The surface that this nanobody came to cover, on a Pseudomonas dehydrogenase (DH) domain-containing protein, was made of strands and neighbouring loops, with hydrophobic side chains set among polar and charged ones.

The target sequence, which may be one domain of the protein, was: MTIESKDWYAQNNTMPGDQFFRVYGKVTVNHPGIEPVLVPYEGPQFLDLAMRLTLKLVEHEGIFPAVVCEKNVSFSAEALTQNVPFVEIRHEGKRLISMQVQQTC

The starting nanobody (VHH) was: QVQLQESGGGLVQPGGSLRLSCAASGLISSKAVMSWYRQAPGKERELVATTALGTDLAQYADSVKGRFTISRDNAKNTVSLQMNSLKPEDTAVYYCNLRYFSRTGEEEYWGQGTQVTVSS

Computed backbone of the complex, before any changes:
């Protein structure tokens, strides 16, 4: 089953004194005990000029109602030094979505 | 609608050179990513080289690094692949690929392919 997600946004801000790289999105999970987390991609390099992140679903211990939830997810890092055109989100070894990087200053 | 047309394929002896070109027709984003892929008989299609319009960035598969060079033509909307020191292992159909984001989302286009054969 493909994870439902929406409202993805990637930004690389290079304003002196306020430099960052951030990705935001919303992810639908099957119950409240599932927490979506974005981490740096740690696999073989692709050759398509994309910055990659891995979406992980962390399941917390406990008993949770079977209620579908929409949760915010974000990633923050130092600004990228290269003018990367795309961010790709991967989940369980497959591409989930790609988005254009907004370059701001 | 964007259309991609490859050219420059052919038969060449080992150690020879070929230059492939990919011409894109239609309106294209200045931030488009253009790539060359290849597919040999009985193998999966593989990425060979990638560049982005509007940047100097390029990436190459290890098997072609140092031998192949991807570049933009002065005419815009055209990307070339200079292939030097060709080997029989480079024999494949070469495809041009274009990716960009439009108002309606991610767009991806493929050319029809051009055959490259390296044989004595």
């Amino acid at each position: 089953m493909t994870i439902e997600s929406k409202d993805w946004y990637a930004q690389n801000n290079t304003m002196p004194g306020d430099q960052f790289f951030r990705v935001y999105g919303k992810v639908t999970v099957n119950h409240p005990g599932i927490e979506p987390v974005l981490v740096p991609y740690e696999g073989p390099q692709f050759l398509d000029l994309a910055m990659r992140l891995t979406l992980k679903l962390v399941e917390h211990e406990g008993i949770f109602p079977a209620v579908v939830c929409e949760k915010n997810v974000s990633f923050s890092a130092e600004a990228l030094t290269q003018n990367v055109p795309f961010v790709e989100i991967r989940h369980e070894g497959k591409r989930l979505i790609s988005m254009q990087v907004q370059q701001t200053c | 609608q964007v259309q991609l047309q490859e050219s420059g394929g052919g038969l060449v002896q080992p150690g020879g050179s070929l230059r492939l070109s990919c011409a894109a027709s239609g309106l294209i984003s200045s931030k488009a990513v253009m790539s060359w892929y290849r597919q040999a008989p009985g193998k999966e299609r593989e990425l060979v080289a990638t560049t982005a319009l509007g940047t100097d960035l390029a990436q190459y598969a290890d098997s072609v690094k140092g031998r192949f060079t991807i570049s933009r033509d002065n005419a815009k909307n055209t990307v070339s692949l200079q292939m030097n020191s060709l080997k029989p292992e480079d024999t494949a159909v070469y495809y041009c690929n274009l990716r960009y984001f439009s108002r309606t989302g991610e767009e991806e286009y493929w050319g029809q392919g051009t055959q490259v054969t390296v044989s004595s």

Numbering ran sequentially along each chain, with no antibody scheme. The target's strands contributed Y9, F86, R95 and I97 through Q100, and its loops added W8, F46 through L49, Q82 through P85, and V101. All structures and effects described here came from computational prediction, and none was confirmed by experiment.

The first mutant, L57I/F101W, altered the binder's CDR2 and CDR3 and was a poorer predicted binder than the starting design. It moved an aliphatic branch closer to the backbone and enlarged an aromatic ring. Neither design could be placed reliably on the target, so no contact explained the loss, and the starting design remained the current lead.

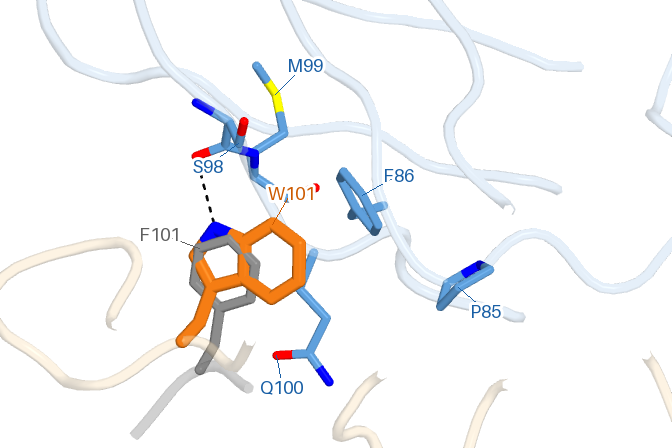
Binder F101W is shown with the old side chain in gray, the new one in orange, and target P85, F86, S98, M99 and Q100 in blue. In every panel, a dashed line is a polar contact in that particular model; only those that persist from model to model count as bonds in the text.

L57F, on its own, reduced predicted binding. An aromatic ring replaced the CDR2 leucine, but the binder's position was still uncertain and offered no structural explanation.

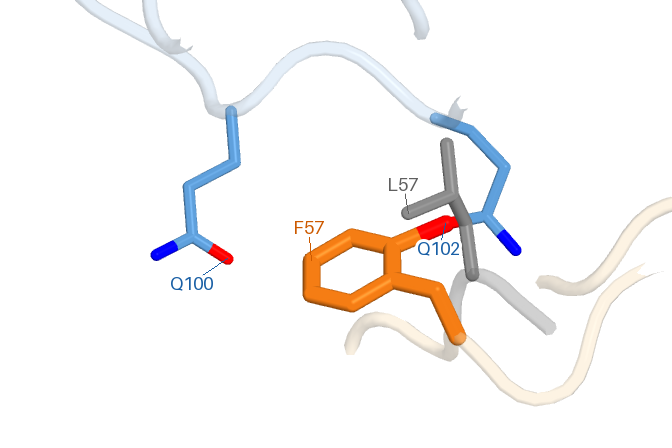
Binder L57F is shown near target Q100 and Q102, with the old binder laid onto the new pose.

L57T put a small polar residue at the same position and was predicted to bind worse. Leucine had thus fared better than both a larger and a smaller replacement, although none of these models gave dependable contacts.

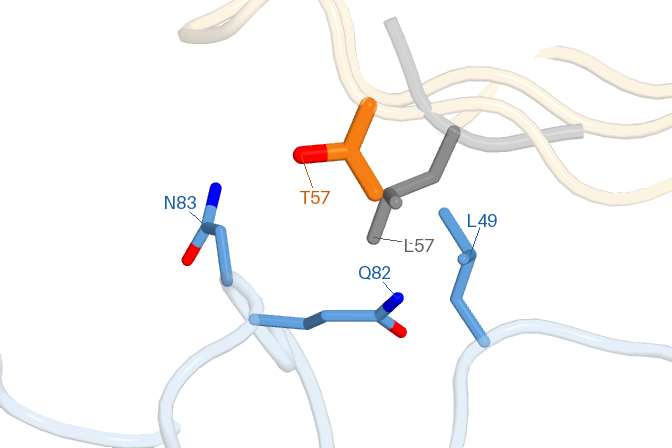
Binder L57T is shown with target L49, Q82 and N83.

K31R/F101Y left predicted binding essentially unchanged and was not kept. Both substitutions were conservative, preserving a positive charge in CDR1 and an aromatic ring in CDR3, and the binder still had no settled placement.

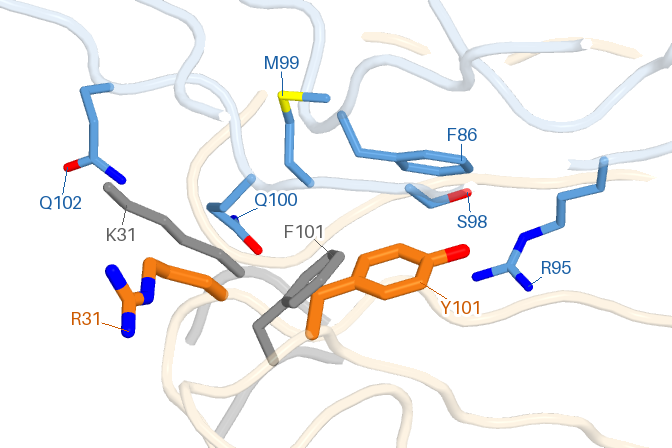
Binder K31R/F101Y is shown with target F86, R95, S98, M99, Q100 and Q102.

K31R alone was predicted to be neutral. Exchanging one long cation for another left the binding mode unresolved, and the starting design stayed the current lead.

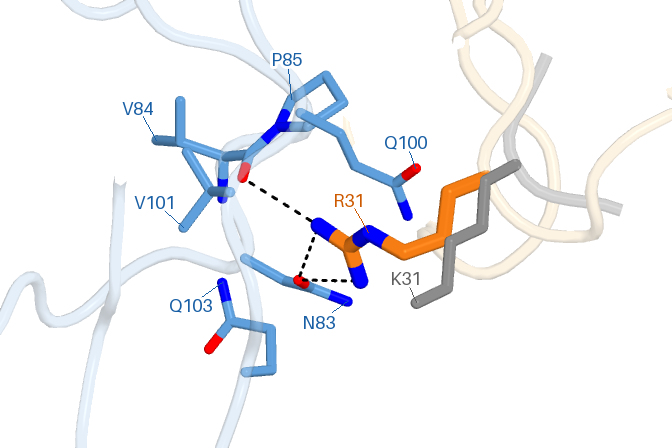
Binder K31R is shown with target N83, V84, P85, Q100, V101 and Q103.

S30G/K31N, in CDR1, improved predicted binding and became the current lead. The binder now took up a well-defined position. Its N31 hydrogen-bonded to the backbone of target P85 and V101 and lay against P85 and Q100, while its own backbone bonded to target Q100. Binder G30 only grazed that glutamine. A short neutral amide can donate and accept hydrogen bonds, which may have suited this exposed backbone better than lysine or arginine did. Glycine could also have helped the loop bend, however, so the gain belonged to the pair.

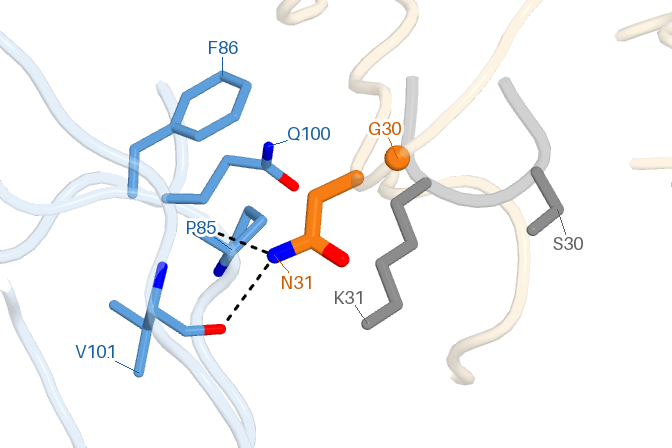
Binder S30G/K31N is shown with target P85, F86, Q100 and V101.

S102Y, in CDR3, gave a large predicted gain and was carried forward. The serine had made no consistent contact, whereas the tyrosine's backbone hydrogen-bonded to the backbone of target Q100. Elsewhere, binder A52 settled against target P85 and binder R99 formed a salt bridge with target E88. Binder N31 gained a hydrogen bond to target Q100 while giving up its contacts with P85 and its bond to V101. Because the new bond at position 102 used only main-chain atoms, the larger side chain probably acted indirectly, perhaps by favoring an extended conformation able to pair with the target strand.

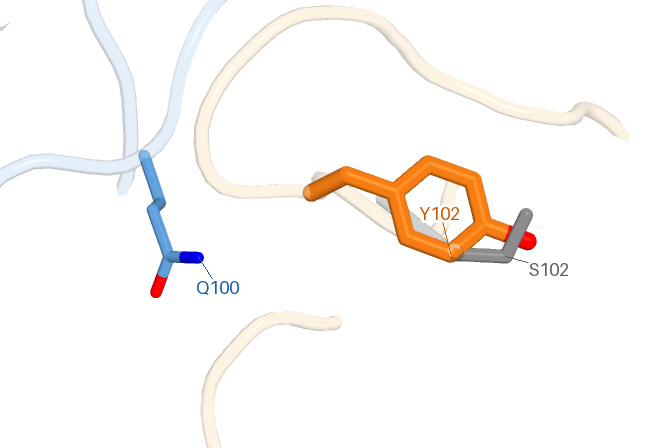
Binder S102Y is shown beside target Q100, with the old binder laid onto the new pose.

N31I/E106I was a far poorer predicted binder than the current lead. Binder N31 had rested on target Q100 and hydrogen-bonded to it, while binder E106, in CDR3, had made a salt bridge with target R95 and a hydrogen bond to S98. An isoleucine side chain can supply none of those polar interactions, and the mutant no longer had a reliable placement. Their removal was the likely cause, though the share of each substitution was unknown.

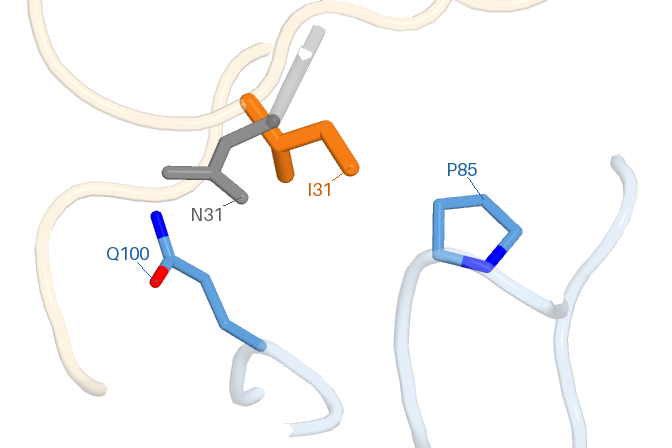
Binder N31I is shown with target P85 and Q100.

With Y102L, predicted binding was about the same, and tyrosine was retained. Leucine preserved the main-chain bond to target Q100, while binder N31 traded its hydrogen bond to Q100 for packing and a hydrogen bond at target P85. Position 102 apparently did not need an aromatic ring.

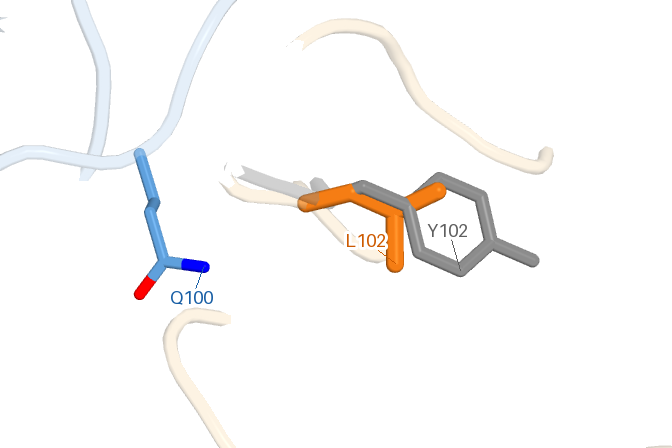
Binder Y102L is shown beside target Q100.

Y102F was predicted to be neutral and was not adopted. The main-chain pairing with target Q100 persisted, with further hydrogen bonding from the binder backbone to that residue, and the salt bridge between binder R99 and target E88 disappeared. Since tyrosine, leucine and phenylalanine performed alike, their advantage over serine plausibly lay in bulk or backbone preference.

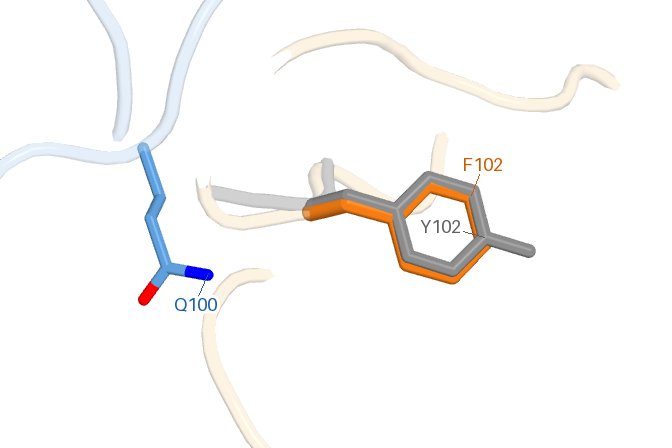
Binder Y102F is shown beside target Q100.

F101I, in CDR3, was predicted to be deleterious. The phenylalanine had lain across target F86, S98 and Q100. Isoleucine touched the same residues, reached M99 and bonded through its backbone to Q100. Binder R103 also gained a main-chain bond to target Q100 and binder E106 leaned on target R95, but binder V33 lost its packing against target P85. The added contacts did not compensate, perhaps because a flat ring fitted beside target F86 better than a branched chain.

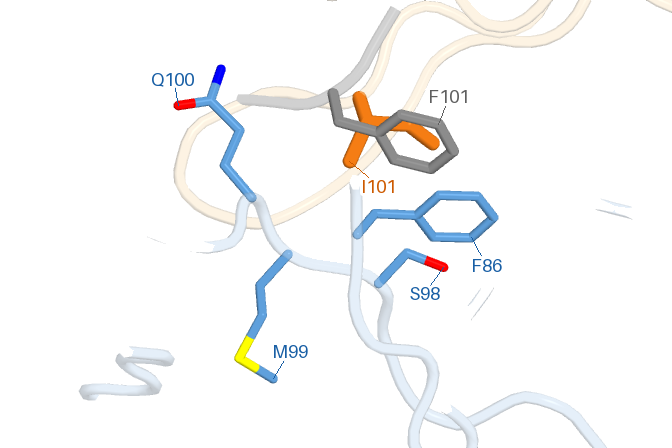
Binder F101I is shown with target F86, S98, M99 and Q100.

Y100L, at the adjacent CDR3 position, was predicted to bind better and became the current lead. Neither residue engaged the target consistently. Binder N31 regained its packing on target P85 and its bonds to the backbone of P85 and V101, releasing its bond to Q100, and binder R99 lost its salt bridge with target E88. An indirect adjustment of the loops seemed possible, but some of the same shifts had appeared in neutral mutants, so the contacts did not fully explain the gain.

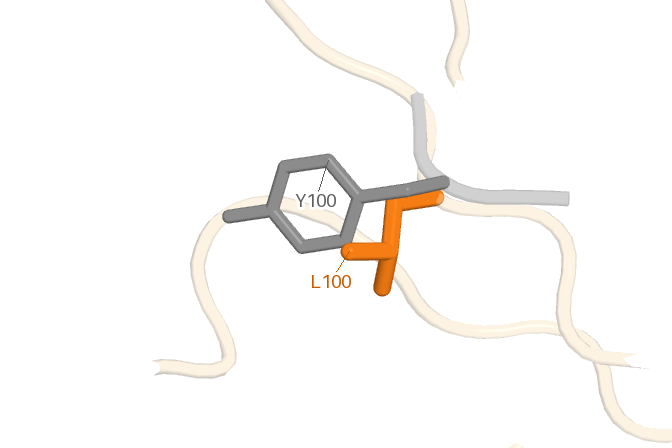
Binder Y100L is shown with no target residue close enough to be drawn.

F101W, now made alone on the current lead, caused a large predicted loss. Tryptophan kept the packing against target F86, S98 and Q100, added M99 and hydrogen-bonded to S98. However, the main-chain bonds from binder Y102 to target Q100 and from binder G105 to target S98 were lost. Binder R99 also left its salt bridge with target D48 and came near the like charge of target R95. New hydrogen bonds from binder R99 to target S98 and from the binder N31 backbone to target Q100 did not offset this. The bulkier ring probably pushed CDR3 out of alignment with the target strand.

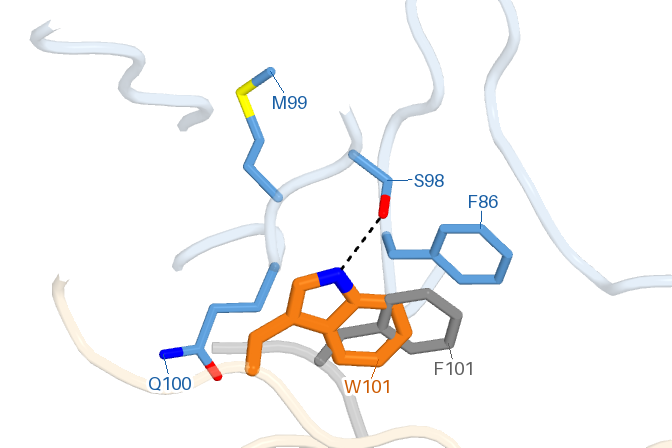
Binder F101W is shown with target F86, S98, M99 and Q100.

L57I/G105S sharply reduced predicted binding. In CDR2, the leucine had nestled against target L49, Q82 and V84, and isoleucine no longer reached V84. In CDR3, the glycine had paired with the backbone of target S98, whereas serine only brushed that residue, and binder E106 lost its hydrogen bond to it too. Glycine may have allowed a close approach that a side chain hindered, but poorer hydrophobic packing at position 57 could also have contributed.

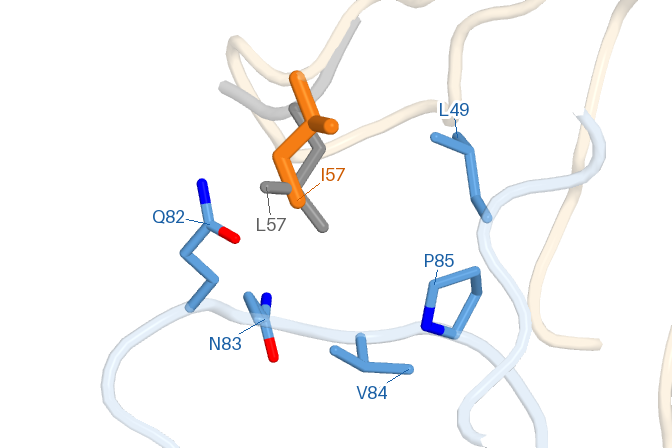
Binder L57I is shown with target L49, Q82, N83, V84 and P85.

R103I, in CDR3, made no appreciable difference to predicted binding and was not kept. The arginine had only skimmed target W8, Y9, M99 and Q100, and isoleucine did likewise, with Q102 also in reach. Such glancing contact suggested that neither charge nor hydrophobicity counted for much here.

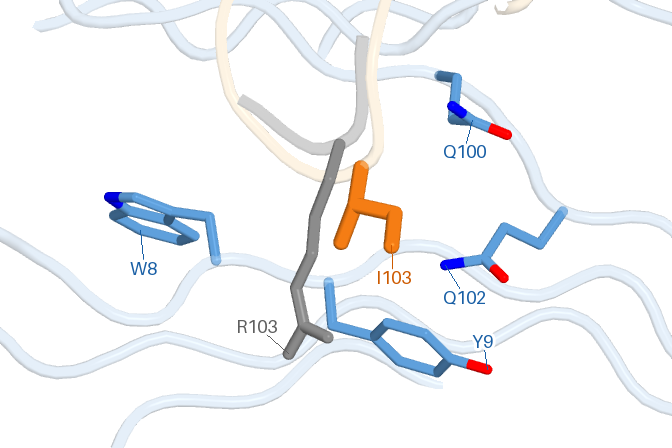
Binder R103I is shown with target W8, Y9, Q100 and Q102.

R103K was predicted to bind about as well as the current lead, which kept its arginine. Lysine preserved the charge and made the same light contacts as isoleucine, consistent with a tolerant position at the rim of the interface.

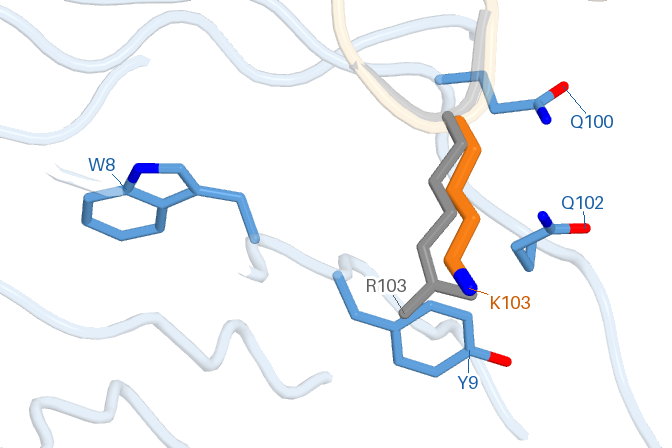
Binder R103K is shown with target W8, Y9, Q100 and Q102.

The best design overall carried S30G/K31N/Y100L/S102Y. It was a far better predicted binder than the starting nanobody, and its interface was modelled with confidence.

Its sequence was: QVQLQESGGGLVQPGGSLRLSCAASGLISGNAVMSWYRQAPGKERELVATTALGTDLAQYADSVKGRFTISRDNAKNTVSLQMNSLKPEDTAVYYCNLRLFYRTGEEEYWGQGTQVTVSS

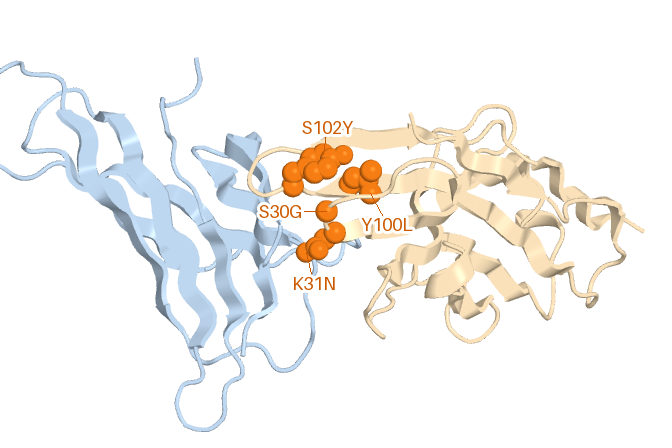
The final complex is shown with the target in pale blue, the binder in pale orange, and the side chains that differ from the start as orange spheres.

Taken together, the predictions favored a CDR3 whose backbone paired with the target strand, binder Y102 with target Q100 and binder G105 with target S98. That arrangement went with tyrosine, phenylalanine or leucine at binder position 102 and phenylalanine at 101, against target F86. Leucine was preferred to tyrosine at binder position 100, while 103 accepted arginine, lysine or isoleucine. The favored polar contacts joined binder N31, introduced alongside G30, to the target backbone at P85 and V101, binder E106 to target R95 and S98, and binder R99 to target D48, although R99 itself was never varied.

Around these, the best model set binder L57 against target L49, Q82 and V84. Untested positions supplied the rest: binder V33 and A52 at target P85, binder T55 at target N83, binder T104 at target W8 and I97, and binder L47, T50 and Q59 along the target loop from L47 to L49. The predictions disfavored isoleucine or tryptophan at binder position 101, phenylalanine or threonine at 57 in the starting design, and the pairs N31I/E106I and L57I/G105S. Extra side-chain contact was a poor trade where it came with the loss of the backbone pairing.